# Designing a minibinder against dUTP diphosphatase

The target is dUTP diphosphatase from Chloroflexota.

Target sequence: MEEPKQHENKLGGGQVLRVKKLYPDARLPRRATRDATGLDLFAYIKGRSRRILLQEKPKLIGTGIAAEVPRGYDAQIRPRSGLSAKGVMVAFGTVDSDYRGEVMVTMYALGQGNSFEVKHGDRIAQLVLGRLADLPMEEAEELSPTDRGPQGHGSTGMA

Starting binder: MKIKTYEEHRKKSKEWAKKYGIKGFLDSEDDEYQLELLFDLVKYGKIKTEEELEKLFYILFPR

The two are predicted to dock like this:
Amino acid sequence: MEEPKQHENKLGGGQVLRVKKLYPDARLPRRATRDATGLDLFAYIKGRSRRILLQEKPKLIGTGIAAEVPRGYDAQIRPRSGLSAKGVMVAFGTVDSDYRGEVMVTMYALGQGNSFEVKHGDRIAQLVLGRLADLPMEEAEELSPTDRGPQGHGSTGMA
Amino acid sequence: MKIKTYEEHRKKSKEWAKKYGIKGFLDSEDDEYQLELLFDLVKYGKIKTEEELEKLFYILFPR
Repeated sequence: MEEPKQHENKLGGGQVLRVKKLYPDARLPRRATRDATGLDLFAYIKGRSRRILLQEKPKLIGTGIAAEVPRGYDAQIRPRSGLSAKGVMVAFGTVDSDYRGEVMVTMYALGQGNSFEVKHGDRIAQLVLGRLADLPMEEAEELSPTDRGPQGHGSTGMA
Repeated sequence: MKIKTYEEHRKKSKEWAKKYGIKGFLDSEDDEYQLELLFDLVKYGKIKTEEELEKLFYILFPR
């Protein structure tokens, strides 16, 4: 009997996120601090001005990098809280494990008449790796009861 | 998906800009940058149909 297959750690991309710079001057994702939740993603903007104005319509912002996500993980693009507080939105996204194109961030500015200028090299989002659960799923006609139960109100509402 | 090159994508996008009445399409480098990124999604299989591509084009380019 064969052991449960180790998640491709030893056979393929291993336990590392592999990142390719698509341009020599692209910046590799990095953690801002040792304990940061994710890796900073940096804007890579082509053209003479090297900046993009965000308004209510979404824009794609490139990062100049491509990623190879190890099997069993996903890579999620998440907003940075500082930008979100300013009304600069990042659409939550997943970098699929079989995607090898440029990692892109979809961005827009909330509020009619609002705008925000993204410059080449700006920190625009974070890339967060998550381990995928590989649990079997089954349909159930009933779910196990809990202390809350279907009629129970064992918690207060939002505090 | 019949669009295989950036030049085909660009030509089709000009047709869509006319269809949707988008003024000043490709007057700026920002438009070209957006098209290049959009085509990368086609090239690497994230967009699989012309219908999907047209819908995303419509979202990304102001009327």

All structures and binding outcomes here are predicted from models of the complex, not measured.

## Variant 1

Problem: How do L37V and R63Q affect the starting binder?

Solution: The variant ranks far lower, with no reliable placement on the target. Binder L37 originally rests against target L60, I61, G62 and M104, while R63 has no consistent contact. Valine's shorter reach is the likelier cause.

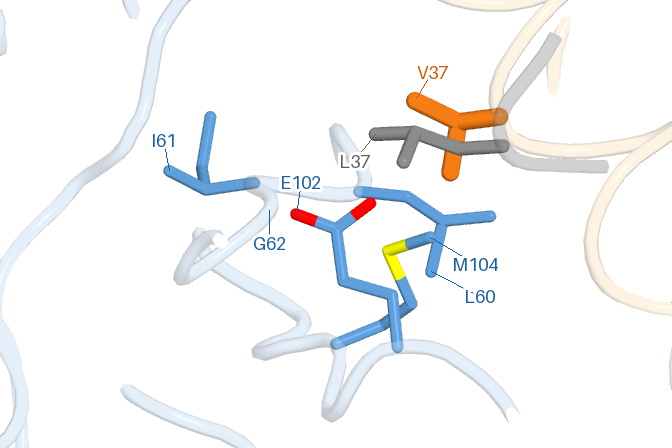
L37V beside target L60, I61, G62 and M104, with the old side chain gray, the new orange and target residues blue. Only one of the repeated predictions is pictured each time, with dashes for its possible hydrogen bonds; the description keeps to bonds found in a majority of the models.

## Variant 2

Problem: What follows from Q34L with L41N?

Solution: The predicted effect is strongly negative, and the binding position becomes uncertain. Leucine cannot replace Q34's hydrogen bond to the target L60 backbone, and asparagine puts a polar group where L41 meets target M104. Either could be responsible.

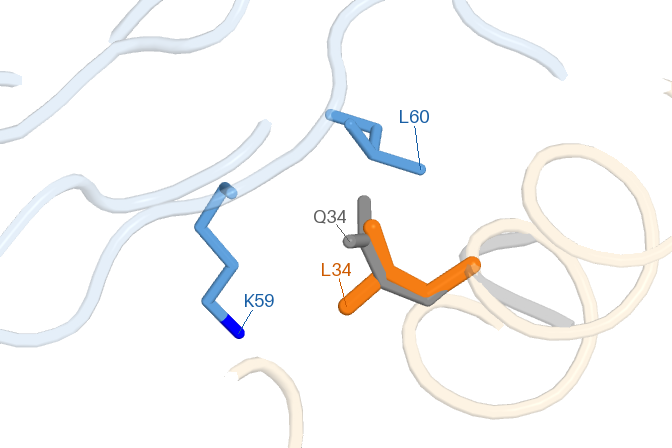
Q34L, overlaid on the earlier pose, near target K59 and L60.

## Variant 3

Problem: How does the binder fare with D30A and Y44G?

Solution: It ranks much lower, without a dependable pose. Alanine shortens the side chain touching target I52. Glycine removes the ring lying against target Y99, R100 and G101, and may also loosen the binder's second helix.

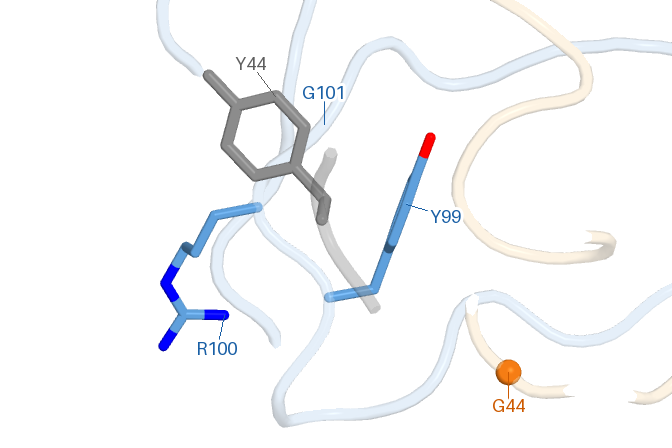
Y44G, overlaid on the earlier pose, near target Y99, R100 and G101.

## Variant 4

Problem: What happens with L37E and L38A?

Solution: The pair is computed to be highly unfavorable, leaving no clear docking arrangement. Binder L38 only grazes target L60, so the likelier problem is a charge at position 37, between nonpolar target L60 and M104.

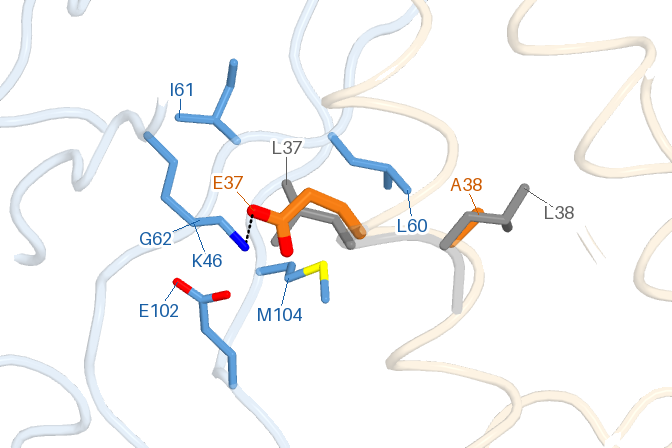
L37E and L38A near target L60, I61, G62 and M104.

## Variant 5

Problem: What do D30E and D40V do together?

Solution: The modelled interaction gets stronger, and this becomes the working design. The longer E30 keeps touching target I52 and gains a salt bridge to target K59. V40 gives up a hydrogen bond to the target E102 backbone but escapes that residue's like charge, fitting against target G101 and M104. Both changes plausibly improve the charge match.

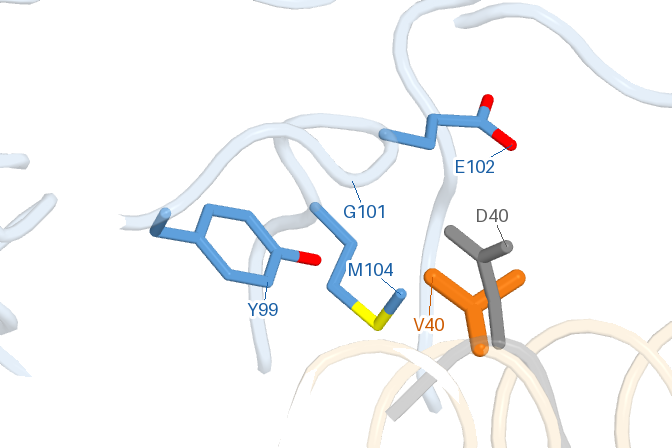
D40V beside target G101, E102 and M104.

## Variant 6

Problem: How do K48R and P62N change the working design?

Solution: They are predicted to stabilize the complex, and both carry forward. Binder position 48 has no lasting target contact either way. Where P62 rests against target K57, N62 hydrogen-bonds to it through its backbone, as binder L60 now does too. Removing proline frees a backbone NH and may let the tail settle.

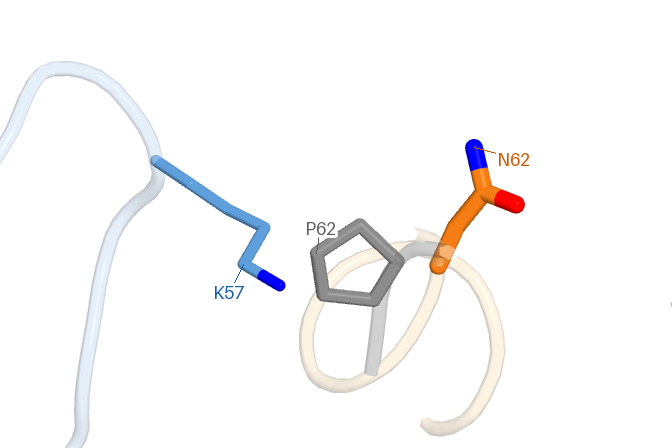
P62N beside target K57.

## Variant 7

Problem: What is the effect of Y44H with I59K?

Solution: The ranking is essentially unchanged, so neither is kept. Histidine preserves the tyrosine's contacts with target Y99, R100 and G101 and adds a hydrogen bond to the G101 backbone. Binder K59 loses isoleucine's contact with target P58 and only brushes target K57. A gain and a loss may cancel.

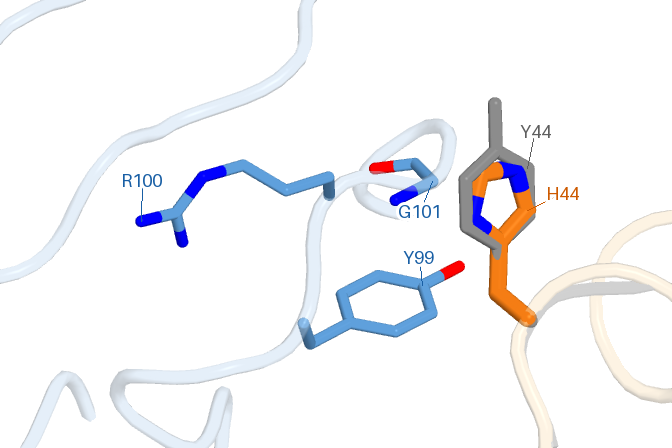
Y44H beside target Y99, R100 and G101.

## Variant 8

Problem: Where do E36D and L41H leave the design?

Solution: It ranks about level, and the working design stands. The shorter D36 loses the salt bridge to target K46, while H41 still lies against target M104. Elsewhere, binder K46 gains a hydrogen bond to the target T94 backbone, which might compensate.

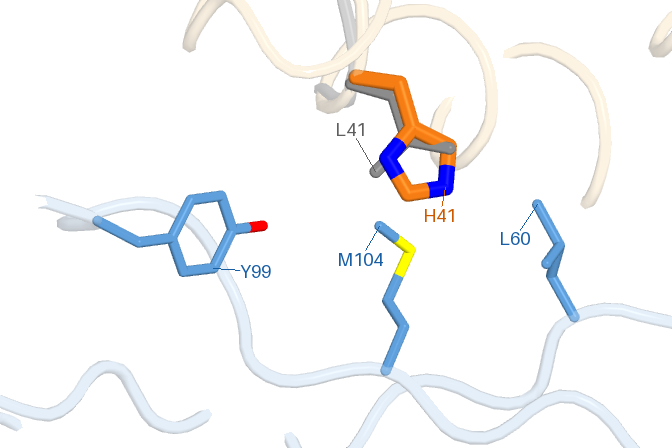
L41H near target L60, Y99 and M104.

## Variant 9

Problem: What comes of W16L and L56M?

Solution: The predicted effect is positive, and both join the working design. Position 16, in the first helix, has no regular target contact, and M56, in the third, just reaches target L60. Binder E30 now presses against target K59, and binder K46 hydrogen-bonds to the target T94 backbone. Both contacts also appear in neutral variants, so they do not fully explain the gain.

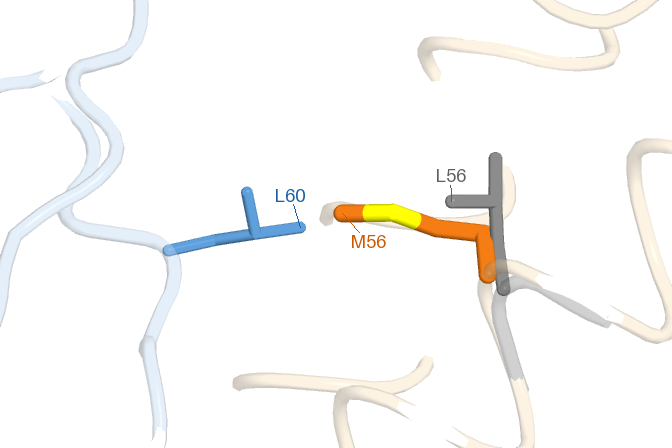
L56M near target L60.

## Variant 10

Problem: How does Y33F combined with Y44L perform?

Solution: The modelled interaction gets much weaker. Without its hydroxyl, binder F33 loses hydrogen bonds to the backbones of target Y44 and G62, and leaves target I45 and I52. Binder L44 retains only target Y99. The salt bridge from binder E29 to target R48 also disappears, suggesting disruption along the helix.

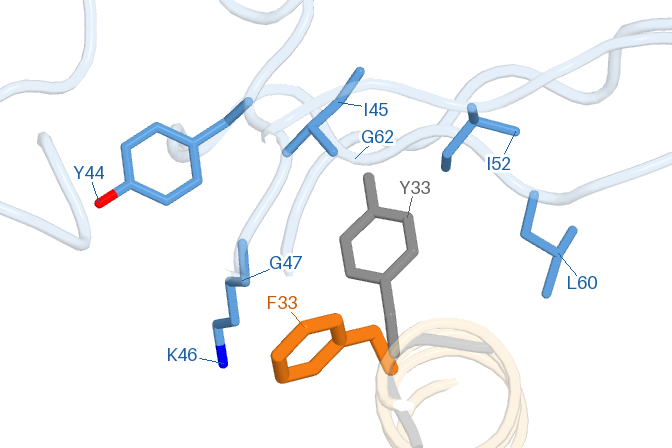
Y33F among target Y44, I45, K46, I52 and G62.

## Variant 11

Problem: What results from E36Q and M56L?

Solution: This variant ranks far below the working design. Neutral Q36 loses the salt bridge to target K46, and the restored L56 gives up a faint contact with target L60. Variant 8 loses that bridge without penalty, so contacts alone do not explain the drop. Negative charge at 36 or methionine at 56 may matter.

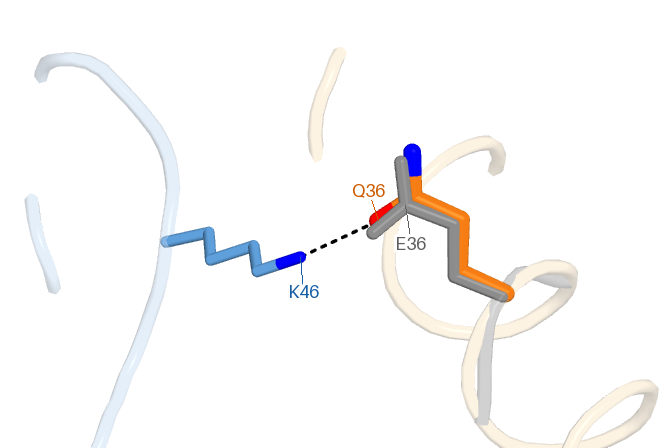
E36Q beside target K46.

## Variant 12

Problem: How do H9L and N62S compare with the working design?

Solution: The predicted effect is neutral, and neither carries forward. Binder position 9 stays off the interface, and S62 keeps the backbone hydrogen bond to target K57, suggesting that asparagine's side chain is dispensable. Binder R63 nears the like-charged target K57 and the bond to target T94 is lost, at no evident net cost.

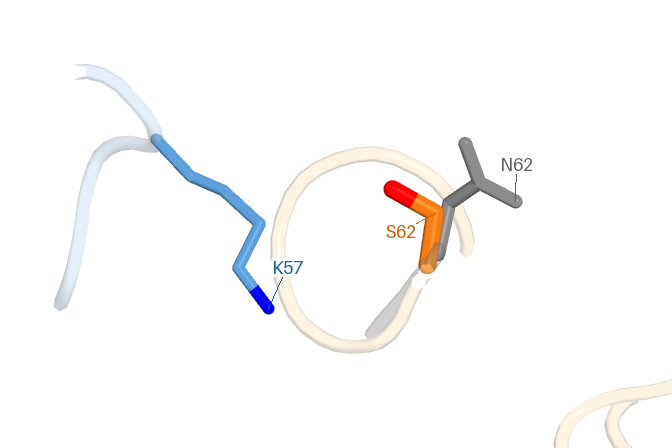
N62S beside target K57.

## Variant 13

Problem: What does pairing E29Q with L60F do?

Solution: It is predicted to destabilize the complex severely, and no convincing pose emerges. Glutamine lacks the charge for E29's salt bridge to target R48. Phenylalanine may crowd the spot where binder L60 meets target L60.

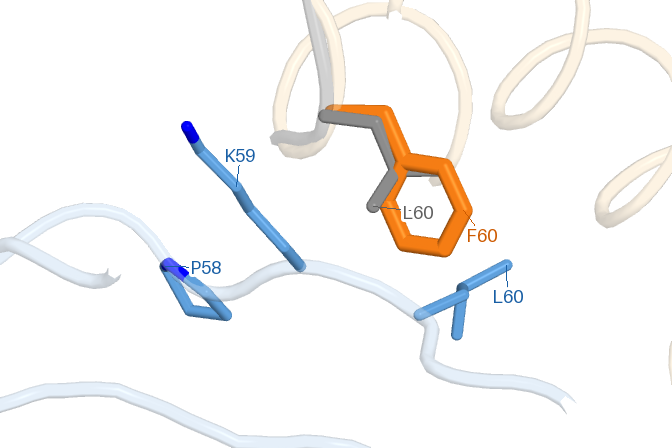
L60F, overlaid on the earlier pose, near target P58, K59 and L60.

## Variant 14

Problem: What about E29Y and L41V?

Solution: The ranking falls sharply, and the binder's placement is unresolved. Tyrosine replaces the acid paired with target R48 with a bulky, neutral ring, and valine may fall short of target M104. Their effects cannot be separated.

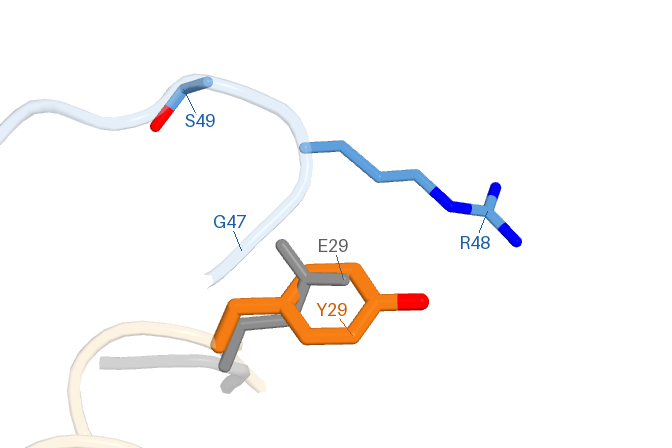
E29Y near target G47, R48 and S49.

## Variant 15

Problem: How does the complex respond to E30V and L37Y?

Solution: The change is computed to be very unfavorable. V30 still touches target I52 and K59 but forms no salt bridge. Y37 gains a hydrogen bond to target E102 but leaves target I61. Its bulk may displace binder Y33, which loses target I45 and I52 and its bond to the target Y44 backbone.

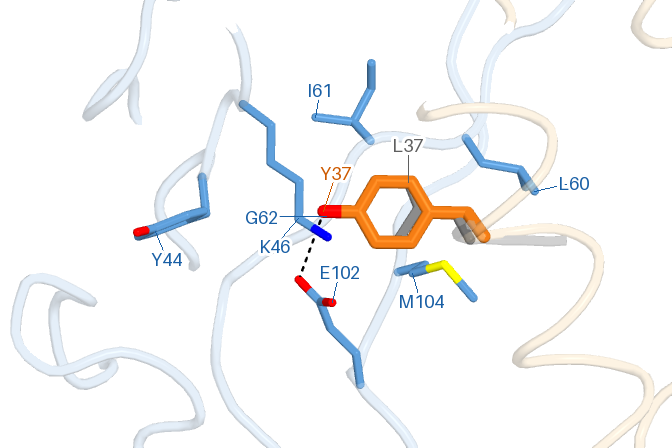
L37Y among target L60, I61, G62, E102 and M104.

## Variant 16

Problem: What is the outcome of E29S with L60I?

Solution: The variant ranks lower. S29 keeps the contact with target G47 and the hydrogen bond to the target R48 backbone, but loses the salt bridge. Binder I60 preserves leucine's contacts with target K57 and L60, making the missing charge the likelier cause.

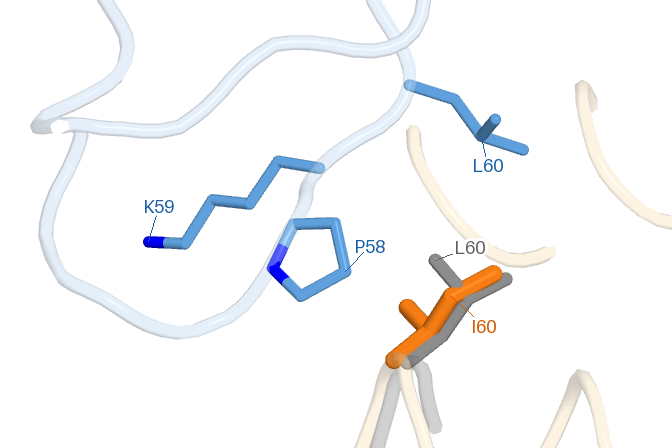
L60I near target P58, K59 and L60.

## Variant 17

Problem: What do Q34W and I59Y bring?

Solution: Their predicted effect is heavily negative, with no trustworthy docked structure. Tryptophan may be too large to reproduce Q34's hydrogen bond to the target L60 backbone. Tyrosine also adds bulk where binder I59 meets target P58.

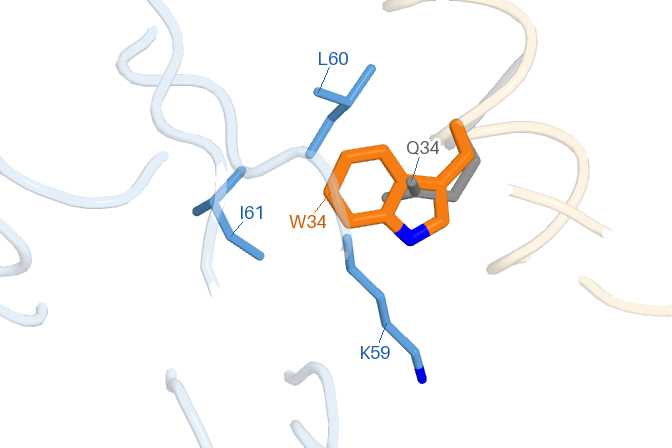
Q34W, overlaid on the earlier pose, near target K59, L60 and I61.

## Variant 18

Problem: How does the design fare with E30H and Y44D?

Solution: The modelled interaction weakens greatly. H30 keeps target I52 but loses the salt bridge to target K59, and binder D44 holds only target Y99. Binder E29 also loses its bridge to target R48, though it gains a hydrogen bond to the target S49 backbone. As in variant 10, losing the ring at 44 accompanies wider changes.

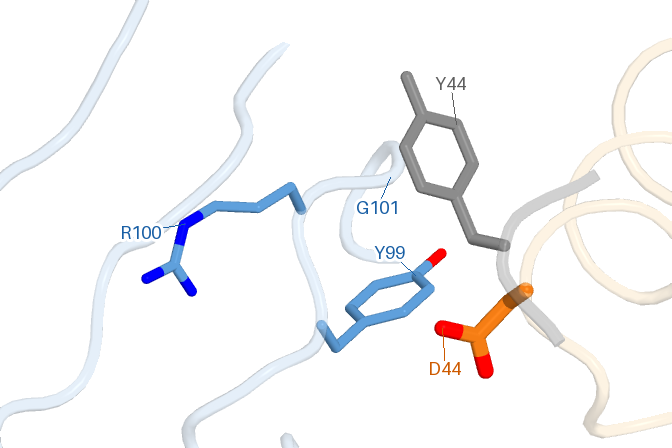
Y44D near target Y99, R100 and G101.

## What the target wants

Variant 9 is the best design, carrying W16L, D30E, D40V, K48R, L56M and P62N. It ranks far above the start, with a confidently predicted interface.

Final binder: MKIKTYEEHRKKSKELAKKYGIKGFLDSEEDEYQLELLFVLVKYGKIRTEEELEKMFYILFNR

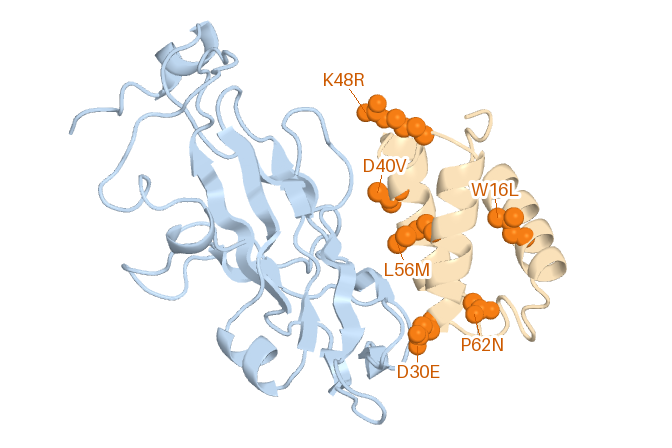
The final complex, with the target pale blue, the binder pale orange and side chains changed from the start as orange spheres.

Because substitutions come in pairs, individual preferences are inferences. The predictions favor an interface carried by the binder's second helix, with acids at 29, 30 and 36 facing target R48, K59 and K46. Binder Y33 and Q34 supply hydrogen bonds to target backbone. Binder L37, V40 and L41 provide nonpolar cover for target M104, with histidine tolerated at 41. Position 44 suits an aromatic ring, tyrosine or histidine, against target Y99 to G101.

Beyond that helix, the models favor binder K46 pairing with target D96, aliphatic residues at 59 and 60 against target P58 and L60, and asparagine or serine at 62, whose backbone bonds to target K57. They argue against neutralizing the three acids, shrinking, enlarging or charging L37, placing an acid at 40 near target E102, or removing the polar groups at 33 and 34 or the ring at 44.